Q: The target is a VapC45 PIN-like domain-containing protein from Alphaproteobacteria: MKIKFDENISPHIVQAIRCLETDKSIAIESVLEDYGAGTSDPDWMFRFKDEGGSGMISGDHRILQDPVNLVAYTESGLVSIWPDSAWQPLKRFGQAALLARWWPCIKERIASSTKGQRWRLPTLWTAEVNKFKELRDPRVG

The starting design is a 66-residue minibinder: SEEEEREREEEEQAKRDVDGVEAVLAEKIAASSPGDHVAQDMIRKYRRRLRKLKRYYGMARRRAAQ

This is the structural model for those sequences.
């Protein structure tokens, strides 16, 4: 399973998750590390899927307001996880803590989802896979 | 009324969405090569979604006209 964090999630947070994940079959990647800052072109999602990518985690759900991004996250075939709006004000340590707490559920959600599903990660300490909410948008059905 | 204003804003946003995706699609077609299967797959998928966005815009336009 390959999971990639978008550029809106600090590589320091990504590295913290890597340190906790001991399963070598789980590859944890970062857009910032792989492509650098300013990677706004959706092409990388289609190429990541083609290379065996499984899922994405984004730091900013407002990215889906732009239909170019919404189509890419839907049509690339990746499963994507979107922390709700209460996640960003948690700052670096709170963001890392929530992701670490939910990490087993995030992996399960990605593994059990159909292609192109987008899931809201709630800002709740008690992690349960059934608490993810599917994001729907009439522009993409 | 508030409903009429909301419907007008939805129509305008839907048109901007169509225009934005059309612009990106044109750019990707122009930059692609036939042998790049990932780019060709992406182009096909953007075309499919563009058709759905155009249908959504058509509905929003009809609602705003009522």
């Amino acid at each position: 399973m390959k999971i990639k964090f978008d550029e809106n999630i600090s590589p320091h947070i990504v590295q913290a998750i890597r340190c906790l994940e001991t399963d070598k079959s789980i590859a944890i990647e970062s857009v910032l590390e792989d492509y650098g800052a300013g990677t706004s072109d959706p092409d990388w999602m289609f190429r990541f899927k083609d290379e065996g990518g499984s899922g994405m985690i984004s730091g900013d759900h407002r990215i889906l307001q732009d239909p170019v991004n919404l189509v890419a996250y839907t049509e690339s075939g990746l499963v994507s996880i979107w922390p709700d709006s209460a996640w960003q004000p948690l700052k670096r340590f709170g963001q890392a803590a929530l992701l670490a707490r939910w990490w087993p559920c995030i992996k399960e959600r990605i593994a059990s989802s159909t292609k192109g599903q987008r899931w809201r990660l709630p800002t709740l300490w008690t992690a349960e896979v059934n608490k993810f909410k599917e994001l729907r948008d009439p522009r993409v059905g | 009324s508030e409903e009429e204003e909301r419907e007008r804003e939805e129509e305008e946003q839907a048109k901007r969405d169509v225009d934005g995706v059309e612009a990106v699609l044109a750019e990707k077609i122009a930059a692609s090569s036939p042998g790049d299967h990932v780019a060709q797959d992406m182009i096909r998928k953007y075309r499919r979604r563009l058709r759905k966005l155009k249908r959504y815009y058509g509905m929003a336009r009809r609602r705003a006209a009522q």

Where do they meet?

A: The binder's two helices lie across a hydrophobic patch formed by the target's Phe46, Pro67, Val68 and Val71. Around it are the target's acidic Asp41, Asp43, Asp50, Asp66 and Glu75, its Arg47, and a loop carrying Pro138, Arg139 and Val140. Every structure and binding outcome here is computed, not measured.

Q: Val38, in the binder's second helix, rests against target Phe46, Arg47 and Asp50. Is a gain, a loss or no change predicted from Val38Lys?

A: A large loss, and the mutant cannot be placed reliably on the target. A long, charged side chain probably fits poorly where compact valine meets an aromatic ring. The starting design remains the baseline.

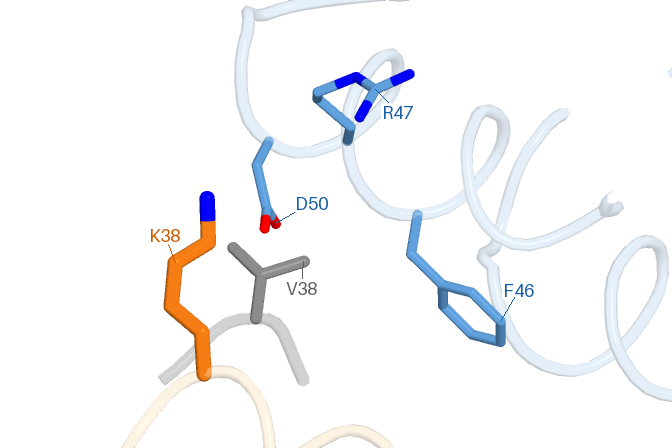
Val38Lys near target Phe46, Arg47 and Asp50, with the old side chain gray, the new one orange and target residues blue. The close-ups each come from a single predicted structure, whose polar contacts are dashed; the text goes by what most predictions agree on, which may be fewer bonds.

Q: Gly20, in the binder's first helix, only grazes target Val68. Would Gly20Lys be expected to bind more weakly than the baseline, or more strongly?

A: Much more strongly, most likely. The lysine lies against target Pro67 and Val68 and forms a salt bridge with Asp66. It seems to suit this edge of the patch, offering hydrocarbon to the nonpolar residues and a positive tip to the acid. This mutant becomes the baseline.

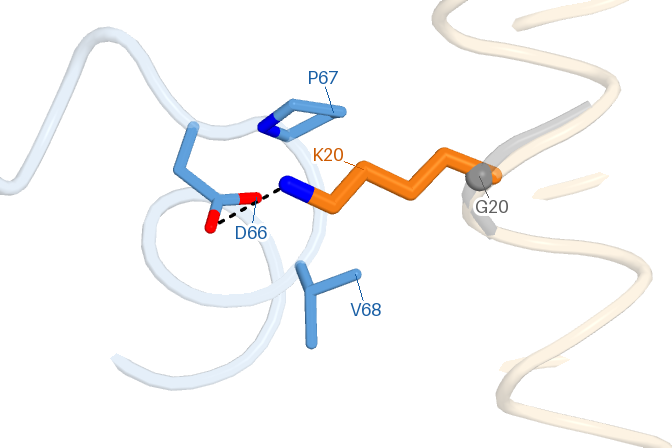
Gly20Lys beside target Asp66, Pro67 and Val68.

Q: Tyr56, in the binder's second helix, leans on target Pro138 and Arg139. How does predicted binding shift, if at all, with Tyr56Met?

A: It shifts upward. Methionine keeps both partners. Binder Lys52 gains a hydrogen bond to the target's Pro138 backbone and binder Lys28 settles against target Pro42 and Asp43, though binder Lys20 loses its salt bridge. A flexible side chain may let the helices seat differently. Met56 is carried forward.

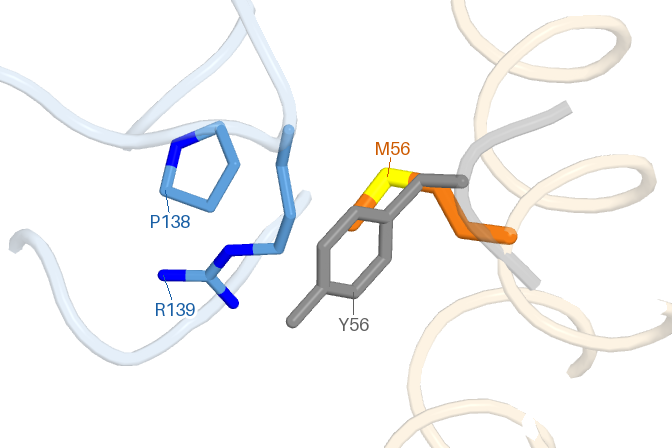
Tyr56Met beside target Pro138 and Arg139.

Q: Binder Met42, also in the second helix, touches target Asp43 and Phe46. Would Met42Arg strengthen the modelled grip?

A: No, it is predicted to weaken it greatly. Arginine keeps target Phe46 and pairs with Asp50, but binder Asp36 loses its salt bridge to target Arg47. In this setting the new pair may not repay the disturbance, so Met42 stays.

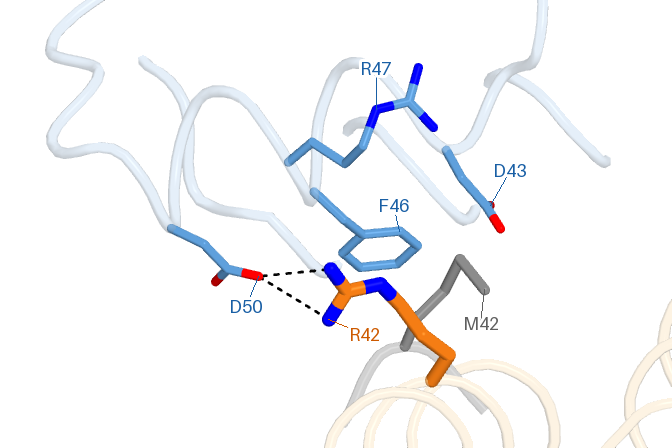
Met42Arg among target Asp43, Phe46, Arg47 and Asp50.

Q: That Asp36 reaches target Arg47 from the loop between the binder's helices. Is Asp36Gly predicted to bind more tightly than the baseline?

A: No, far less tightly. Glycine makes no lasting contact, and binder Lys28 loses its bridge to target Asp41. The missing charge pair is a likely cause, perhaps along with a floppier loop.

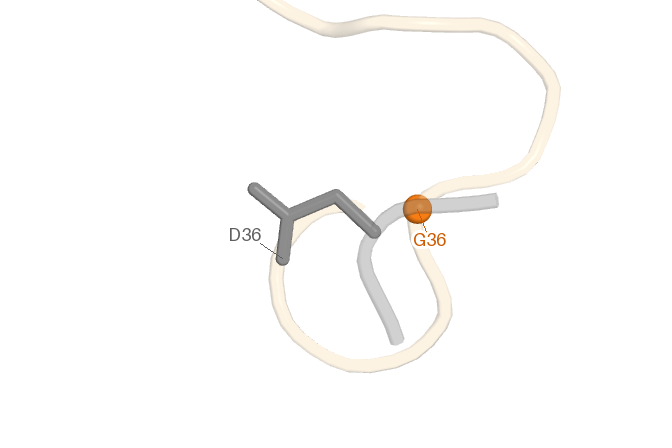
Asp36Gly, with the old binder laid onto the new pose and no target residue near enough to draw.

Q: Glu7Ala/Met42Arg/Met56Tyr alters a first-helix glutamate with no steady partner, plus the methionines on target Asp43 and Phe46 and on Pro138 and Arg139. Does its predicted binding retain, exceed or fall short of the baseline's?

A: It falls far short. Binder Ala7 has no partner either, and Tyr56 touches what methionine did. Binder Arg42 again pairs with target Asp50 while the bridge to target Arg47 disappears. That resembles Met42Arg alone, though the blame cannot be divided with certainty.

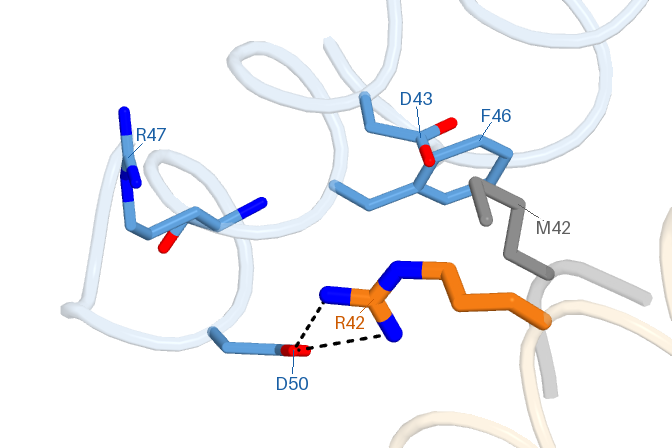
The Met42Arg change of this mutant, with target Asp43, Phe46, Arg47 and Asp50.

Q: His37, at the start of the binder's second helix, just brushes target Asp50. Gain, loss or no change from His37Asn?

A: Essentially no change in predicted binding. Asparagine makes no steady contact, which suggests that the histidine contributes little. The baseline keeps His37.

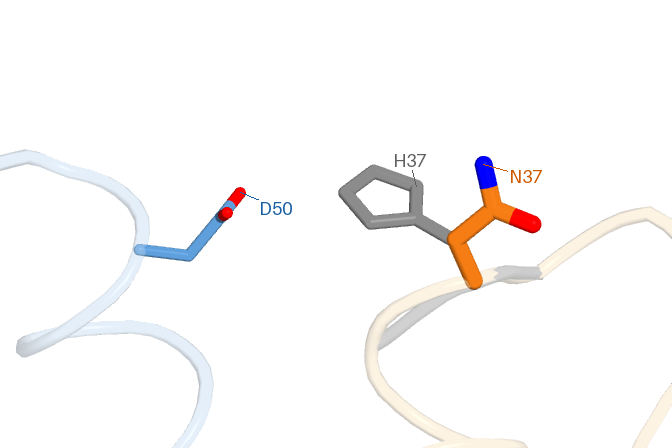
His37Asn near target Asp50.

Q: Met42Tyr puts a ring where the binder's methionine meets target Asp43 and Phe46. Is the expected binding weaker or stronger?

A: Much weaker, most likely. Tyrosine keeps both partners and adds target Pro42, but binder Lys28 loses that proline and binder Asp36 loses target Arg47. The rigid ring may gain its contact at its neighbours' expense.

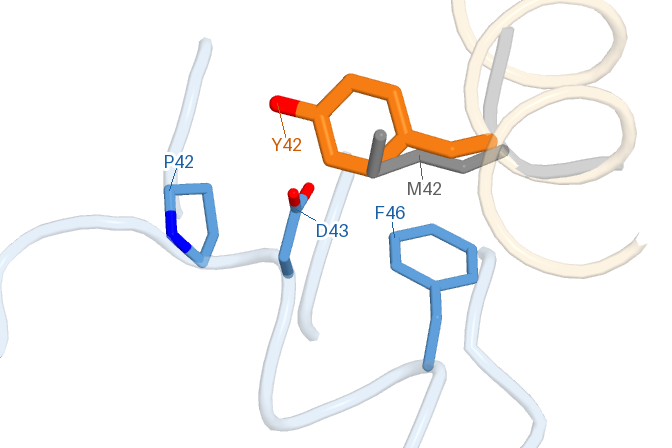
Met42Tyr beside target Pro42, Asp43 and Phe46.

Q: The binder's Tyr46, midway along the second helix, sits on the target's Phe46, Val68 and Val71 and hydrogen-bonds to the Val68 backbone. How does computed binding shift with Tyr46Phe?

A: It doesn't shift appreciably. The hydrogen bond goes, while the ring keeps its partners and also reaches target Pro42 and Ala72. Aromatic packing appears to matter more here than the hydroxyl. Tyr46 stays in the baseline.

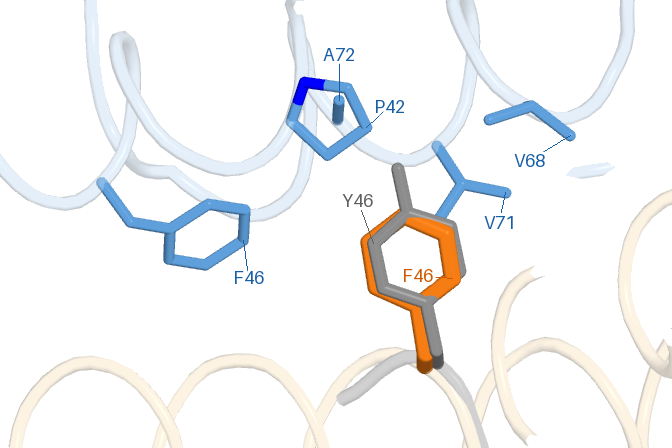
Tyr46Phe among target Pro42, Phe46, Val68, Val71 and Ala72.

Q: In the binder's first helix, Val21 touches target Pro67, and Lys28 pairs with target Asp41 and Asp43. In the second, Arg49 bridges to target Glu75 and lies against Val71 and Val140. Would Val21Trp/Lys28Tyr/Arg49Ile strengthen the predicted grip?

A: No, it weakens it sharply, and no dependable bound arrangement emerges. Lost salt bridges or crowding by tryptophan could be responsible, but these changes cannot be judged separately.

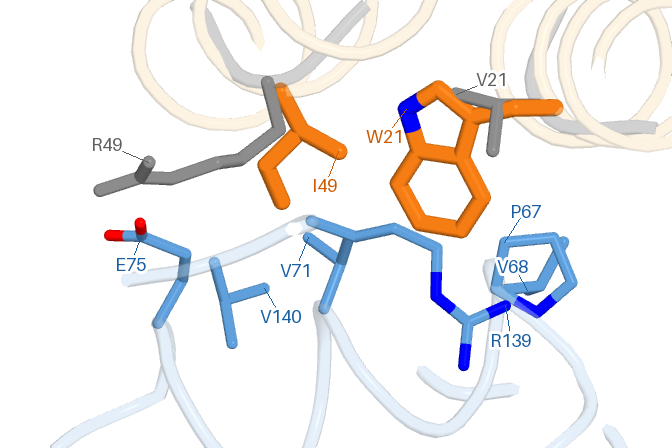
Arg49Ile and Val21Trp, laid onto the baseline's pose, with target Pro67, Val68, Val71, Glu75, Arg139 and Val140.

Q: Binder Lys52, in the second helix, hydrogen-bonds to the backbone of target Pro138. Is Lys52Glu modelled to bind more tightly?

A: No, much less tightly. Glutamate finds no stable partner, and binder Asp17 loses its salt bridge to target Arg139. A carboxylate cannot donate a hydrogen bond to a backbone carbonyl, so the hold on this target loop probably loosens.

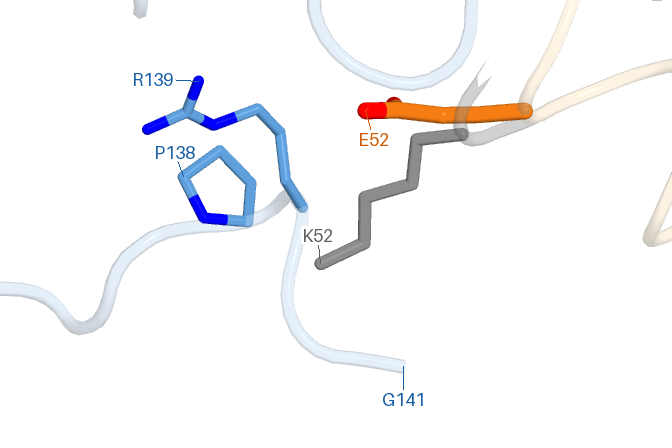
Lys52Glu near target Pro138, Arg139 and Gly141.

Q: Lys28Gly/His37Asn/Met56Trp replaces the lysine on target Asp41, Pro42 and Asp43, the histidine near target Asp50, and the methionine on target Pro138 and Arg139. Does it retain, exceed or fall short of the baseline's predicted binding?

A: It falls short. Binder Gly28 and Asn37 make no lasting contacts, Trp56 only skims target Pro138, and binder Lys52 loses its hydrogen bond. Since His37Asn alone is about neutral, the other two changes are the likelier causes.

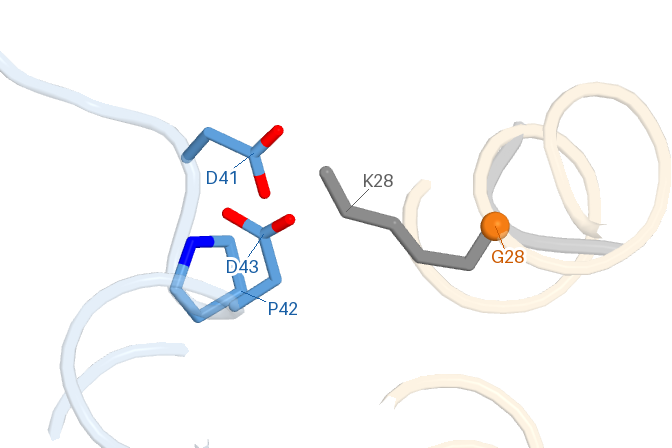
The Lys28Gly change of this mutant, with target Asp41, Pro42 and Asp43.

Q: In the baseline, binder Lys20 rests on target Pro67. Gain, loss or no change from Lys20Met?

A: A large predicted loss. Methionine covers target Pro67 and Val68, while binder Lys28 loses its bridge to target Asp41. Packing alone seems insufficient. A positive charge near target Asp66 probably matters, even though that salt bridge comes and goes and is absent from the baseline.

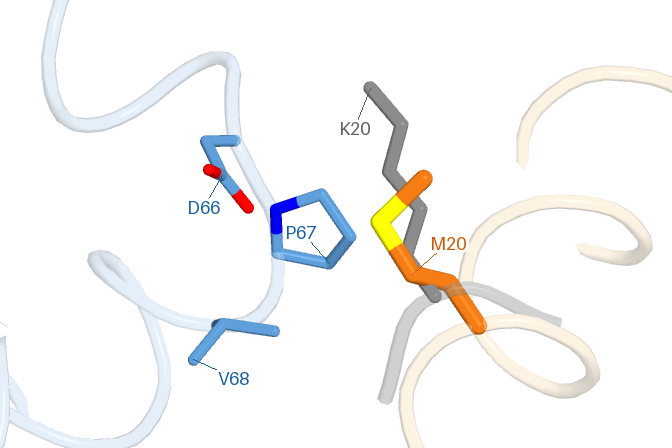
Lys20Met beside target Asp66, Pro67 and Val68.

Q: Asp17, in the binder's first helix, touches target Pro67 and pairs with Arg139. Would Asp17Glu be predicted to bind more weakly or more strongly?

A: Far more weakly, most likely. Glutamate keeps both interactions, so its own contacts don't explain the drop. Binder Lys52 does lose its bond to target Pro138, hinting that the extra length disturbs the fit against that loop.

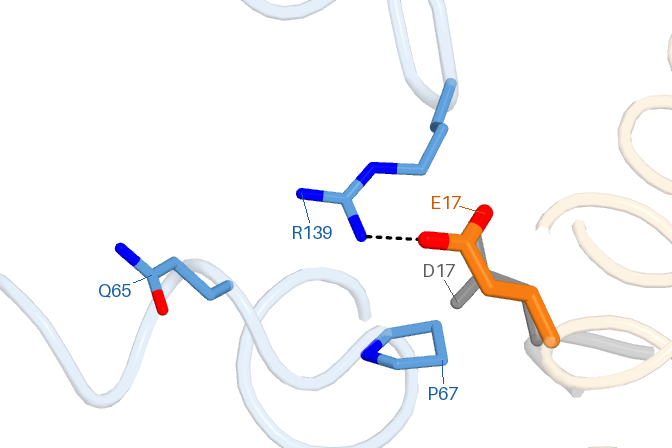
Asp17Glu beside target Gln65, Pro67 and Arg139.

Q: Binder Lys28 lies against target Pro42 and bridges to Asp41 and Asp43. How does modelled binding shift, if at all, with Lys28Glu?

A: It shifts steeply downward, leaving no trustworthy placement on the target. The likely reason is repulsion between the new carboxylate and the two aspartates.

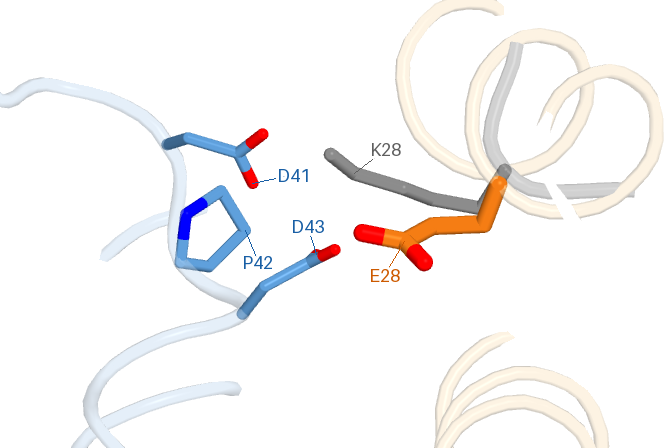
Lys28Glu, laid onto the baseline's pose, with target Asp41, Pro42 and Asp43.

Q: Met42His swaps the methionine on target Asp43 and Phe46 for a polar ring. Would it strengthen the computed grip?

A: No, it weakens it considerably. Histidine touches only target Phe46, and the bridge from binder Asp36 to target Arg47 is lost, as with the single changes to arginine and tyrosine. In this baseline, methionine seems to accommodate that neighbouring pair best.

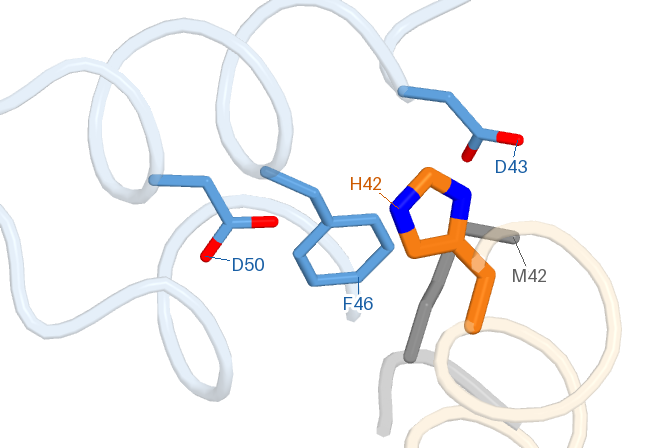
Met42His beside target Asp43, Phe46 and Asp50.

Q: Met42Arg/Arg49Gly/Met56Tyr changes that same methionine, the arginine on target Val71, Glu75 and Val140, and the methionine on target Pro138 and Arg139. Does it retain, exceed or fall short of the baseline's predicted binding?

A: It exceeds it and becomes the baseline. Binder Arg42 meets target Phe46 and Asp50, binder Tyr56 holds the target loop, and binder Lys20 regains target Asp66. Binder Gly49 hardly reaches the target, but Lys52 now pairs with target Glu75 and touches Val140.

This mutant differs from the poorly ranked Glu7Ala/Met42Arg/Met56Tyr only at positions 7 and 49. Position 7 makes no steady contact, which points to Arg49Gly. Removing a bulky side chain may let the helix settle in a way that suits Arg42, although no mutant carries Arg49Gly alone.

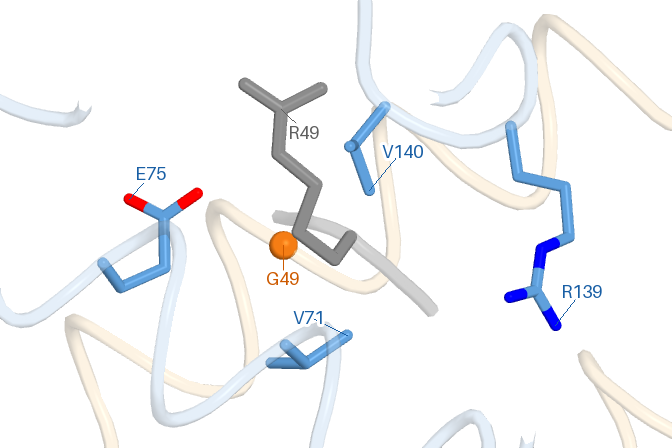
The Arg49Gly change of this mutant, with target Val71, Glu75, Arg139 and Val140.

Q: Which design ranks highest overall?

A: That one, with this sequence: SEEEEREREEEEQAKRDVDKVEAVLAEKIAASSPGDHVAQDRIRKYRRGLRKLKRYYGMARRRAAQ

It differs from the start by Gly20Lys/Met42Arg/Arg49Gly and is predicted to bind far better, with a confidently modelled interface.

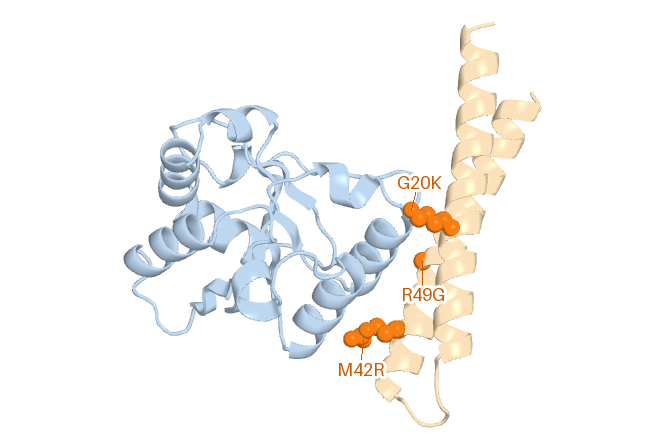
The whole final complex, with the target pale blue, the binder pale orange and side chains that differ from the start as orange spheres.

Q: What does this target want from a binder?

A: The predictions favor nonpolar cover for target Phe46, Pro67, Val68 and Val71, supplied by binder Val21, Val24, Leu53 and either tyrosine or phenylalanine at 46. Around that core they favor complementary charges: binder Asp17 for target Arg139, binder Lys20 for target Asp66, and binder Arg48 and Lys52 for target Glu75.

Binder positions 42, 49 and 56 are best judged together. With Arg49 present, methionine is preferred at both 42 and 56, yet Arg42, Gly49 and Tyr56 together rank higher still.

In the backgrounds compared, the predictions disfavor acids at binder positions 28 and 52, lysine at 38, glycine at 36, methionine at 20, tyrosine or histidine at 42, and even the modest lengthening of Asp17 to glutamate.